User: The target is a DUF2171 domain-containing protein from Deinococcus, possibly just one domain of it.

Target sequence: MSNQEMRAMEQTLGTELRAKIVEHLPIKDLDGEHVGTVDRLEGDQIRLTKTEAMEGKDHSLKLSDVRSVDDLGVYLSKRQSELHF

Starting nanobody, numbered sequentially along the chain: QVKLQESGGGLVQPGESLTLSCAVSVRVSSLQFVGWYRQAPGKQREMVASITSTGLINYLDSVKGRFTVSRDNTKNTVKLQMNSLKPEDTAIYYCNALGRRGRDHYDYWGQGTQVTVSS

The two are predicted to dock like this:
């Protein structure tokens, strides 16, 4: 596979991945721990929903930390302790 | 602002059915998402069933065909019909909803209701 073909495949996978990251999806870390819930994708940041207890605080995750997405969740490539909010 | 209260949990035998209900303090049709999570002791919280604002329904694979989620806009409730219950369905079940405030979504959770399926 040439470098151009590899880059085209990676761009297609990135576009498909982005399309699956929708509001309401639970976010799971590498160990399966619930990290939060998707609010929306903004650029390369996944914004998390807020709670009333943490009103006014914004949390986001890097799209580069997403391993996969399905209809049941967003699965990260890192453990929660390795994430920087 | 949004309050959720679960009911309908209890102790049942394998193969029996339960209906969980979630009373919502606002019009349930105004929520962007409603759903059910569960958490067994020592295990991770997992989404069991959900309804999006457009009416798309998703289920955890292990409950497909046994559980049915629905909402009743007239009664402002979300329900989870659980048939053919198994011991592995034993957990605290939580009602969950997303409400939109401006451009952000806020997460709301009930206090949970215990479902125990005897072995």
């Amino acid at each position: 596979m040439s470098n151009q073909e590899m880059r085209a495949m990676e761009q297609t996978l990135g576009t498909e991945l982005r399309a699956k990251i929708v509001e309401h999806l639970p976010i799971k870390d590498l160990d399966g721990e619930h990290v939060g819930t998707v609010d929306r994708l903004e650029g390369d940041q996944i914004r998390l929903t807020k709670t009333e207890a943490m009103e006014g605080k914004d949390h986001s995750l890097k799209l580069s930390d997403v391993r996969s997405v399905d209809d049941l969740g967003v699965y990260l490539s890192k453990r929660q302790s390795e994430l920087h909010f | 602002q949004v309050k959720l209260q679960e009911s309908g949990g209890g102790l049942v035998q394998p193969g029996e059915s339960l209906t969980l209900s979630c009373a919502v303090s606002v019009r349930v049709s105004s929520l962007q998402f409603v759903g059910w999570y569960r958490q067994a002791p020592g295990k991770q919280r997992e989404m069991v069933a959900s309804i999006t604002s457009t009416g798309l329904i998703n289920y955890l694979d292990s409950v497909k065909g046994r559980f049915t989620v629905s909402r009743d806009n007239t009664k402002n409730t979300v329900k989870l019909q659980m048939n053919s219950l198994k011991p592995e369905d034993t957990a605290i079940y939580y009602c969950n909803a997303l409400g939109r405030r401006g451009r952000d979504h806020y997460d709301y959770w009930g206090q949970g209701t215990q479902v125990t399926v005897s072995s």

Every structure and outcome here reflects how a prediction model sees the interface, and none comes from an experiment.

What does R103K do to the binder?

Reply: It scores below the starting design, which is the reference for now. In CDR3, Arg103 makes a backbone hydrogen bond to target Arg40, despite their like charges, and a salt bridge with target Glu42. Lysine keeps the charge but is shorter and offers fewer hydrogen bonds. That may weaken the bridge, though the variant has no reliable pose in which to check.

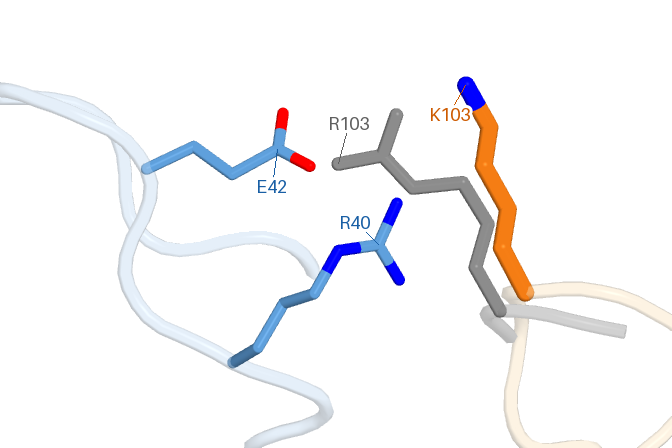
R103K beside target Arg40 and Glu42, with the old side chain in gray, the new one in orange and target residues in blue. Here and below, any dashes link polar atoms that lie close in one sampled model; the discussion ignores those that don't recur across predictions.

User: What about S50N, in CDR2?

Reply: Predicted binding is sharply reduced. Binder Ser50 has no consistent contact with the target, and the asparagine variant cannot be placed with confidence, so contacts do not explain the drop. The position may have little room for a larger side chain.

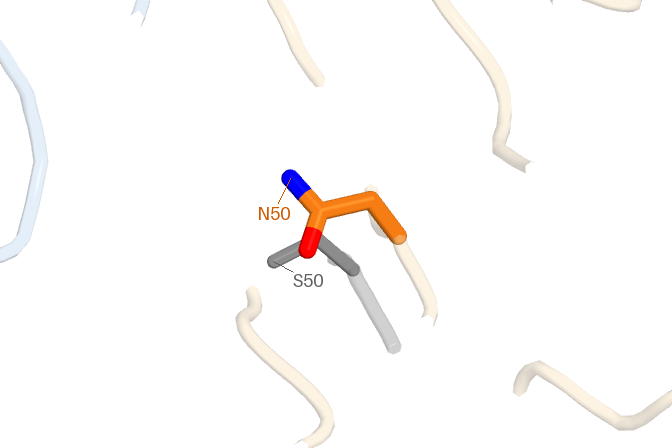
S50N, with no target residue near enough to draw.

User: How does S53P+R101Q+Y106W fare?

Reply: The combination is expected to hurt. On the binder, Ser53 in CDR2 only grazes target Glu23, Arg101 in CDR3 has no lasting contact, and Tyr106 lies against target Lys50 and Thr51. Proline restricts the backbone, glutamine removes a charge and tryptophan adds bulk, but with the pose uncertain, none can be singled out.

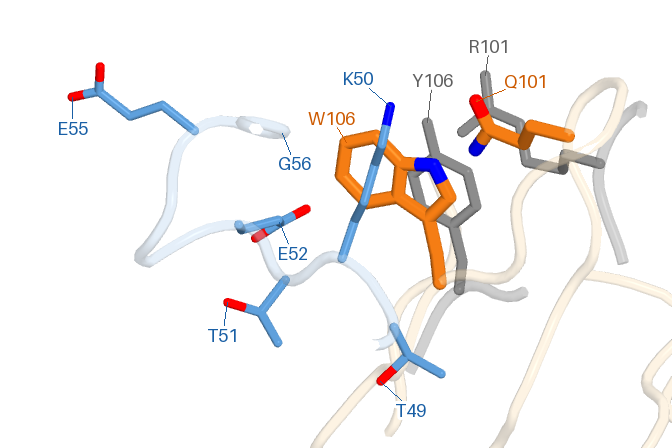
Y106W and R101Q, with target Thr49, Lys50, Thr51, Glu52, Glu55 and Gly56.

User: And S50N+D107M?

Reply: This scores far below the reference. Binder Asp107 in CDR3 hydrogen-bonds to target Thr37 and Thr49 and pairs backbone to backbone with target Lys50. Methionine cannot make the same side-chain bonds, and no dependable pose emerges. However, S50N alone causes a large drop, so this says little about Met107.

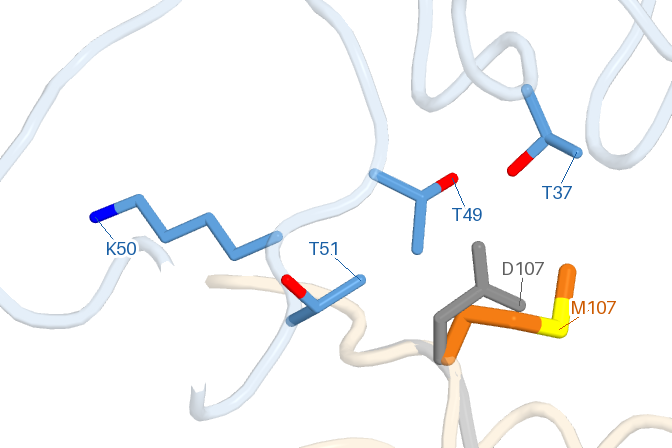
D107M near target Thr37, Thr49, Lys50 and Thr51.

User: What happens with Y59M+D107Y?

Reply: The pair is predicted to be deleterious. Binder Tyr59 in CDR2 just brushes target Leu72, while Asp107 is closely engaged with target Thr37 and Thr49. A bulky ring may fit poorly beside those threonines, but the variant's placement is unresolved and either substitution could be responsible.

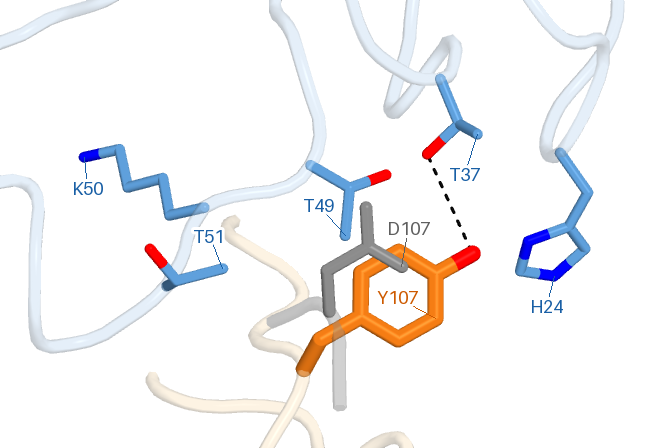
D107Y with target His24, Thr37, Thr49, Lys50 and Thr51.

User: What about L98N+H105N, both in CDR3?

Reply: Together they are predicted to destabilize the complex. Binder Leu98 rests on target His24 and Thr49. Binder His105 packs against and hydrogen-bonds to target Asp39, and its backbone pairs with that of target Lys50. Asparagines would offer less packing surface at both sites, a plausible cost, though the model settles on no clear arrangement.

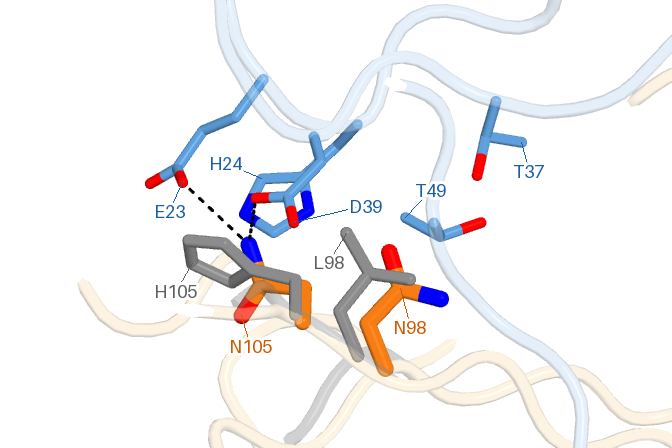
H105N and L98N among target Glu23, His24, Thr37, Asp39 and Thr49.

User: How does F33N+R103K+Y106W compare?

Reply: Predicted binding is improved, and this variant becomes the reference. Binder Trp106 keeps the tyrosine's contacts with target Lys50 and Thr51 and extends to Glu52 and Gly56, suggesting that a broader ring suits this loop. In CDR1, Asn33 sits against target His24 as the phenylalanine does. Lys103 retains the backbone bond to target Arg40 but loses the Glu42 salt bridge. Elsewhere, binder Leu98 gains packing on target Glu23, and binder Asp107 on target Thr37.

No substitution can take sole credit. R103K alone and Y106W in another combination both score below the start, so context appears to matter.

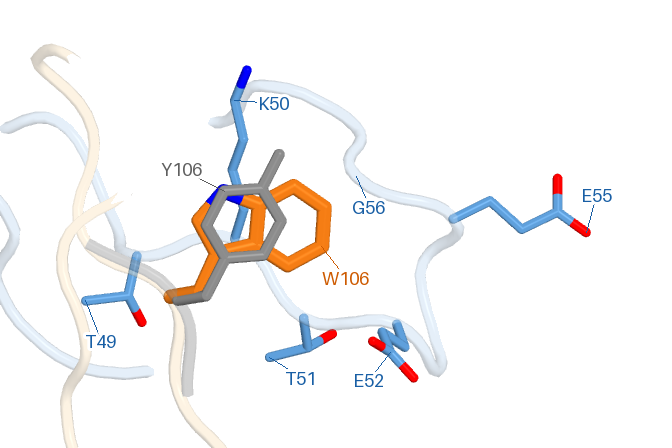
Y106W alongside target Thr49, Lys50, Thr51, Glu52, Glu55 and Gly56.

User: With those carried forward, what does H105E do?

Reply: It is predicted to be strongly deleterious. In the reference, binder His105 lies against target Glu23 and Asp39 and hydrogen-bonds to the latter. Glutamate would put a negative charge next to both acids. Repulsion is a likely explanation, although there is no trustworthy pose to show it.

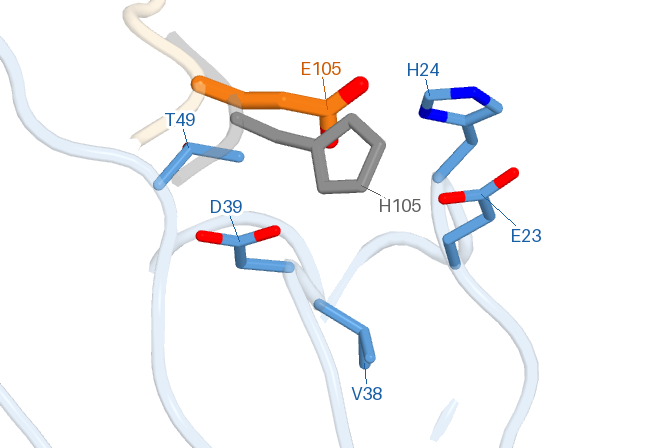
H105E with target Glu23, His24, Val38, Asp39 and Thr49.

User: And S50N+N58V+D104Y?

Reply: The variant falls far below the reference. Binder Asp104 in CDR3 forms salt bridges with target Arg40 and Lys50, despite sitting near target Asp39, and tyrosine cannot replace that charge pairing. In CDR2, Ser50 lightly touches target His24, and Asn58 skims target Asp71 and Leu72. The new contacts are undetermined, and S50N, costly by itself earlier, obscures the effect of the others.

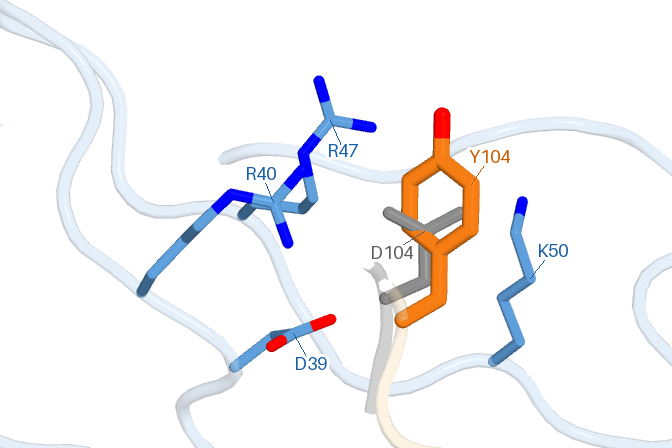
D104Y near target Asp39, Arg40, Arg47 and Lys50.

User: What is the prediction for G99R+D107M?

Reply: This pair is predicted to stabilize the complex, and both substitutions pass into the reference. Binder Met107 gives up the aspartate's hydrogen bonds to target Thr37 and Thr49, along with its packing on Thr49. It still lies against Thr37 and keeps the backbone pairing with target Lys50, while binder Tyr108 gains contact with target Glu52. The side-chain bonds therefore seem dispensable here. Neither glycine nor arginine at position 99 of CDR3 contacts the target consistently, but an indirect effect is possible, so the gain belongs to the pair.

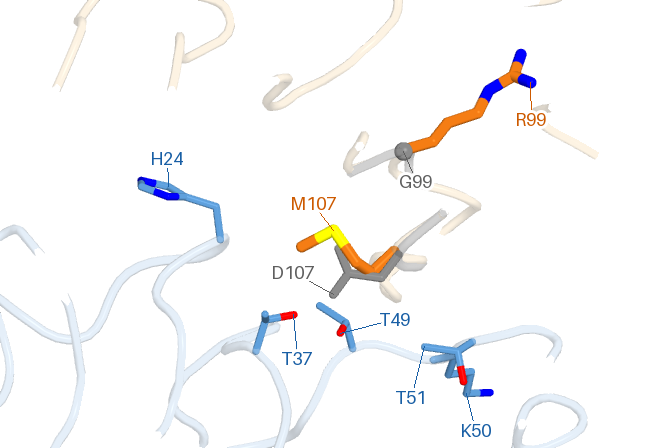
D107M and G99R, with target His24, Thr37, Thr49, Lys50 and Thr51.

User: From there, what about K103M+D104N?

Reply: It is expected to hurt badly. Binder Lys103 bonds to target Arg40 through the backbone, which methionine could in principle also do. Asparagine resembles Asp104 in shape but lacks the charge for its salt bridges with target Arg40 and Lys50. That makes D104N the likelier cause, though it is not isolated and the pose is unreliable.

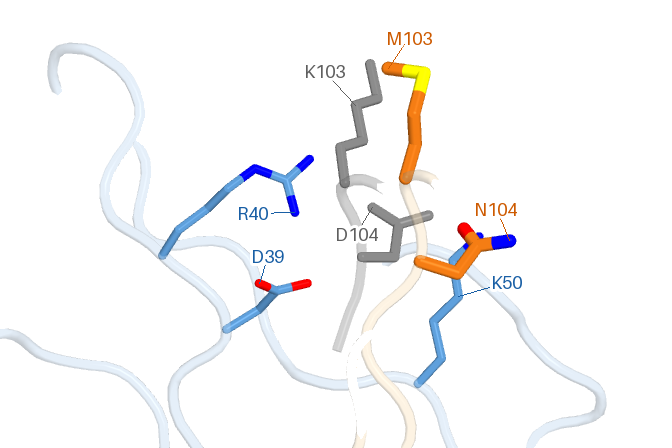
D104N and K103M laid onto the reference pose, beside target Asp39, Arg40 and Lys50.

User: How does N58K+W106D+M107D do?

Reply: Predicted binding drops steeply. Binder Trp106 covers target Lys50, Thr51, Glu52 and Gly56, whereas aspartate would cover much less and bring a like charge toward Glu52. M107D restores the starting residue beside target Thr37, and N58K adds a long, charged side chain near target Asp71. Without a credible model of the complex, their effects cannot be separated.

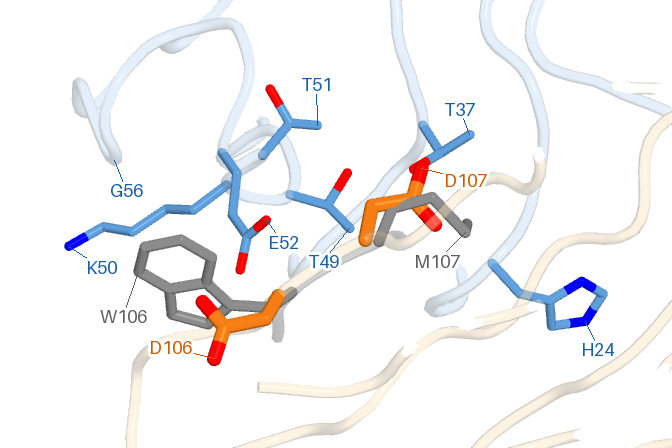
M107D and W106D laid onto the reference pose, with target residues including Thr37, Lys50, Thr51, Glu52 and Gly56.

User: And N58K on its own?

Reply: It scores far below the reference. Where binder Asn58 makes only glancing contact with target Asp71, lysine hydrogen-bonds to that residue's backbone, with no salt bridge. Meanwhile binder Met47 loses its packing on target Leu72, and binder Leu98 and His105 both lose theirs on target Glu23. Accommodating the lysine may shift the binder enough to outweigh the new bond. This substitution could also account for much of the previous variant's drop.

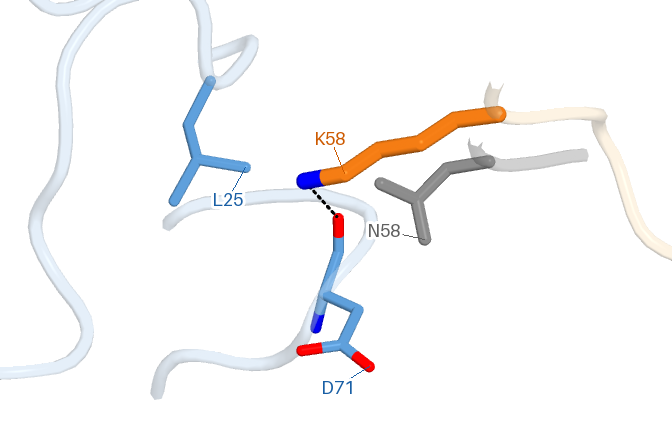
N58K next to target Leu25 and Asp71.

User: What does L98H+D104Y give?

Reply: A large loss in predicted binding. Binder Leu98 nestles against target Glu23, His24 and Thr49, where a rigid, more polar histidine may fit less well. Tyrosine at 104 again removes the charge that pairs with target Arg40 and Lys50. Either could matter, and the prediction is too uncertain to show new contacts.

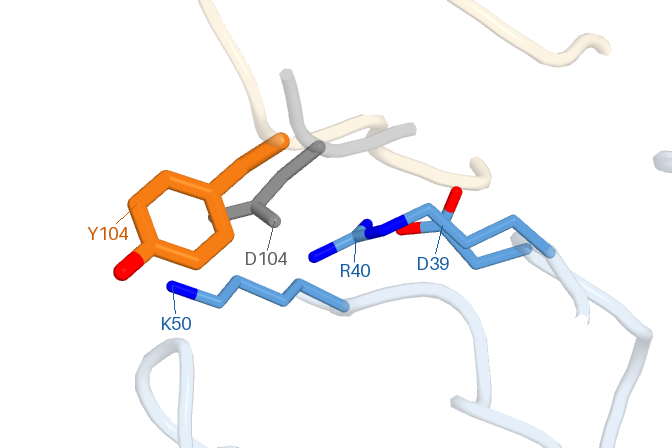
D104Y laid onto the reference pose, near target Asp39, Arg40 and Lys50.

User: What about S50D?

Reply: It is predicted to destabilize the complex considerably. Binder Ser50 grazes target His24, while aspartate has no steady contact. Binder Met107 gains packing on target Thr49, but Asn33 loses target His24, and framework Tyr37 loses target Pro26 and His34. Since neutral asparagine also fares poorly here, size or shape seems a better explanation than charge alone.

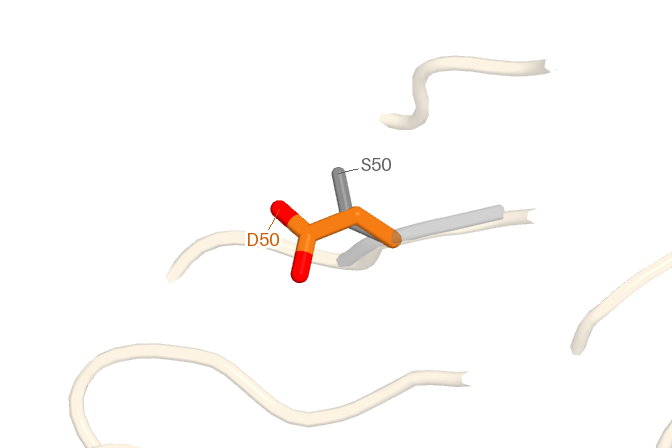
S50D, with the old binder laid onto the new pose and no target residue close enough to draw.

User: How about N33Q+Y59L+M107G?

Reply: These score well below the reference, by a wide margin. Glutamine lengthens the binder side chain that meets target His24, leucine replaces a ring at the fringe of target Leu72, and glycine removes the side chain resting on target Thr37. Glycine might also loosen the backbone that pairs with target Lys50. No firm pose is available to distinguish these possibilities.

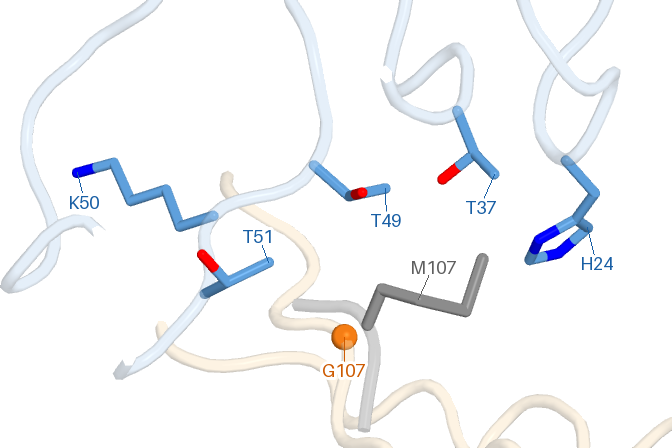
M107G with target His24, Thr37, Thr49, Lys50 and Thr51.

User: And N33H+L98R+K103L?

Reply: The set is predicted to be highly deleterious. Binder Asn33 and Leu98 both contact target His24, and histidine and arginine could crowd that patch, even with target Glu23 nearby to attract the arginine. Leucine at 103 removes a like charge near target Arg40, but any benefit is hidden. The variant's docking is ambiguous, so the cause stays open.

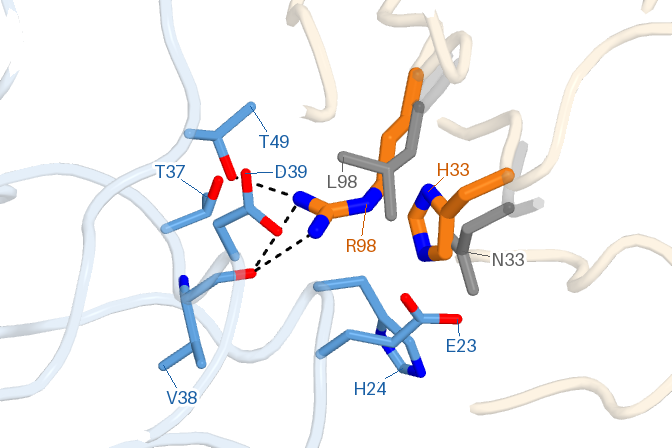
L98R and N33H, with target residues including Glu23, His24, Asp39 and Thr49.

User: What does N58I do?

Reply: It is expected to help, and it joins the reference. Binder Ile58 packs against target Asp71, which the asparagine hardly reaches. Compared with lysine, a compact nonpolar side chain seems to fill this space without disturbing other contacts. The similar valine appears only alongside S50N and D104Y, so that variant's poor score does not contradict this reading.

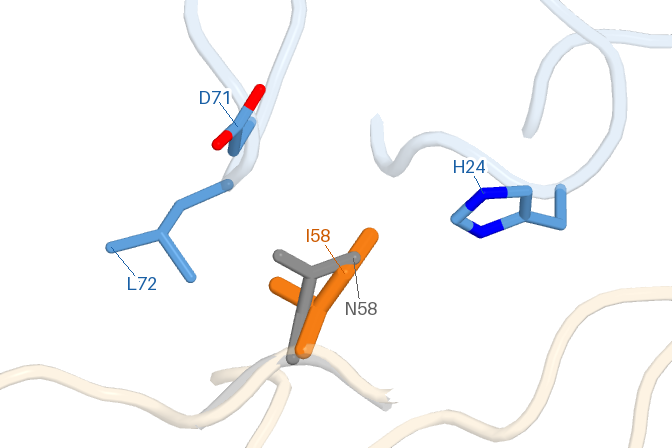
N58I beside target His24, Asp71 and Leu72.

User: Which design is best overall, and what does this target want from a binder?

Reply: The best carries F33N+N58I+G99R+R103K+Y106W+D107M. It scores far above the start, and its interface is predicted with confidence.

Final sequence: QVKLQESGGGLVQPGESLTLSCAVSVRVSSLQNVGWYRQAPGKQREMVASITSTGLIIYLDSVKGRFTVSRDNTKNTVKLQMNSLKPEDTAIYYCNALRRRGKDHWMYWGQGTQVTVSS

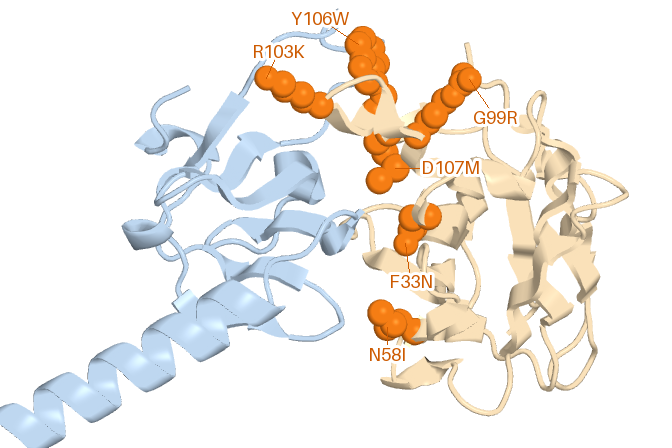
The whole final complex, with the target in pale blue, the binder in pale orange and side chains that differ from the start as orange spheres.

The predictions favor a CDR3 whose backbone bonds to target Arg40 through position 103 and to target Lys50 through 105 and 107. Along that stretch they favor an acid at 104 for target Arg40 and Lys50, histidine at 105 for Asp39, a broad aromatic at 106 over Lys50, Thr51, Glu52 and Gly56, and methionine at 107 against Thr37. Binder Leu98 covers target Glu23, His24 and Thr49. Apart from His105, these preferences rest on combined substitutions.

Outside CDR3, the predictions favor small serine at binder position 50 and compact, nonpolar isoleucine at 58. Binder Asn33 and Thr52 meet target His24. The framework also contributes, though no variant tests it: Tyr37 and Met47 rest on target Pro26, Gln44 lies on target Gly32 and Glu33, and Arg45 makes a backbone bond to target Lys28.

The clearest things to avoid in the binder, each predicted to be very costly alone, are glutamate at 105, asparagine or aspartate at 50, and lysine at 58. Replacing Asp104 or Leu98 also looks risky, since every variant that does so scores below its reference.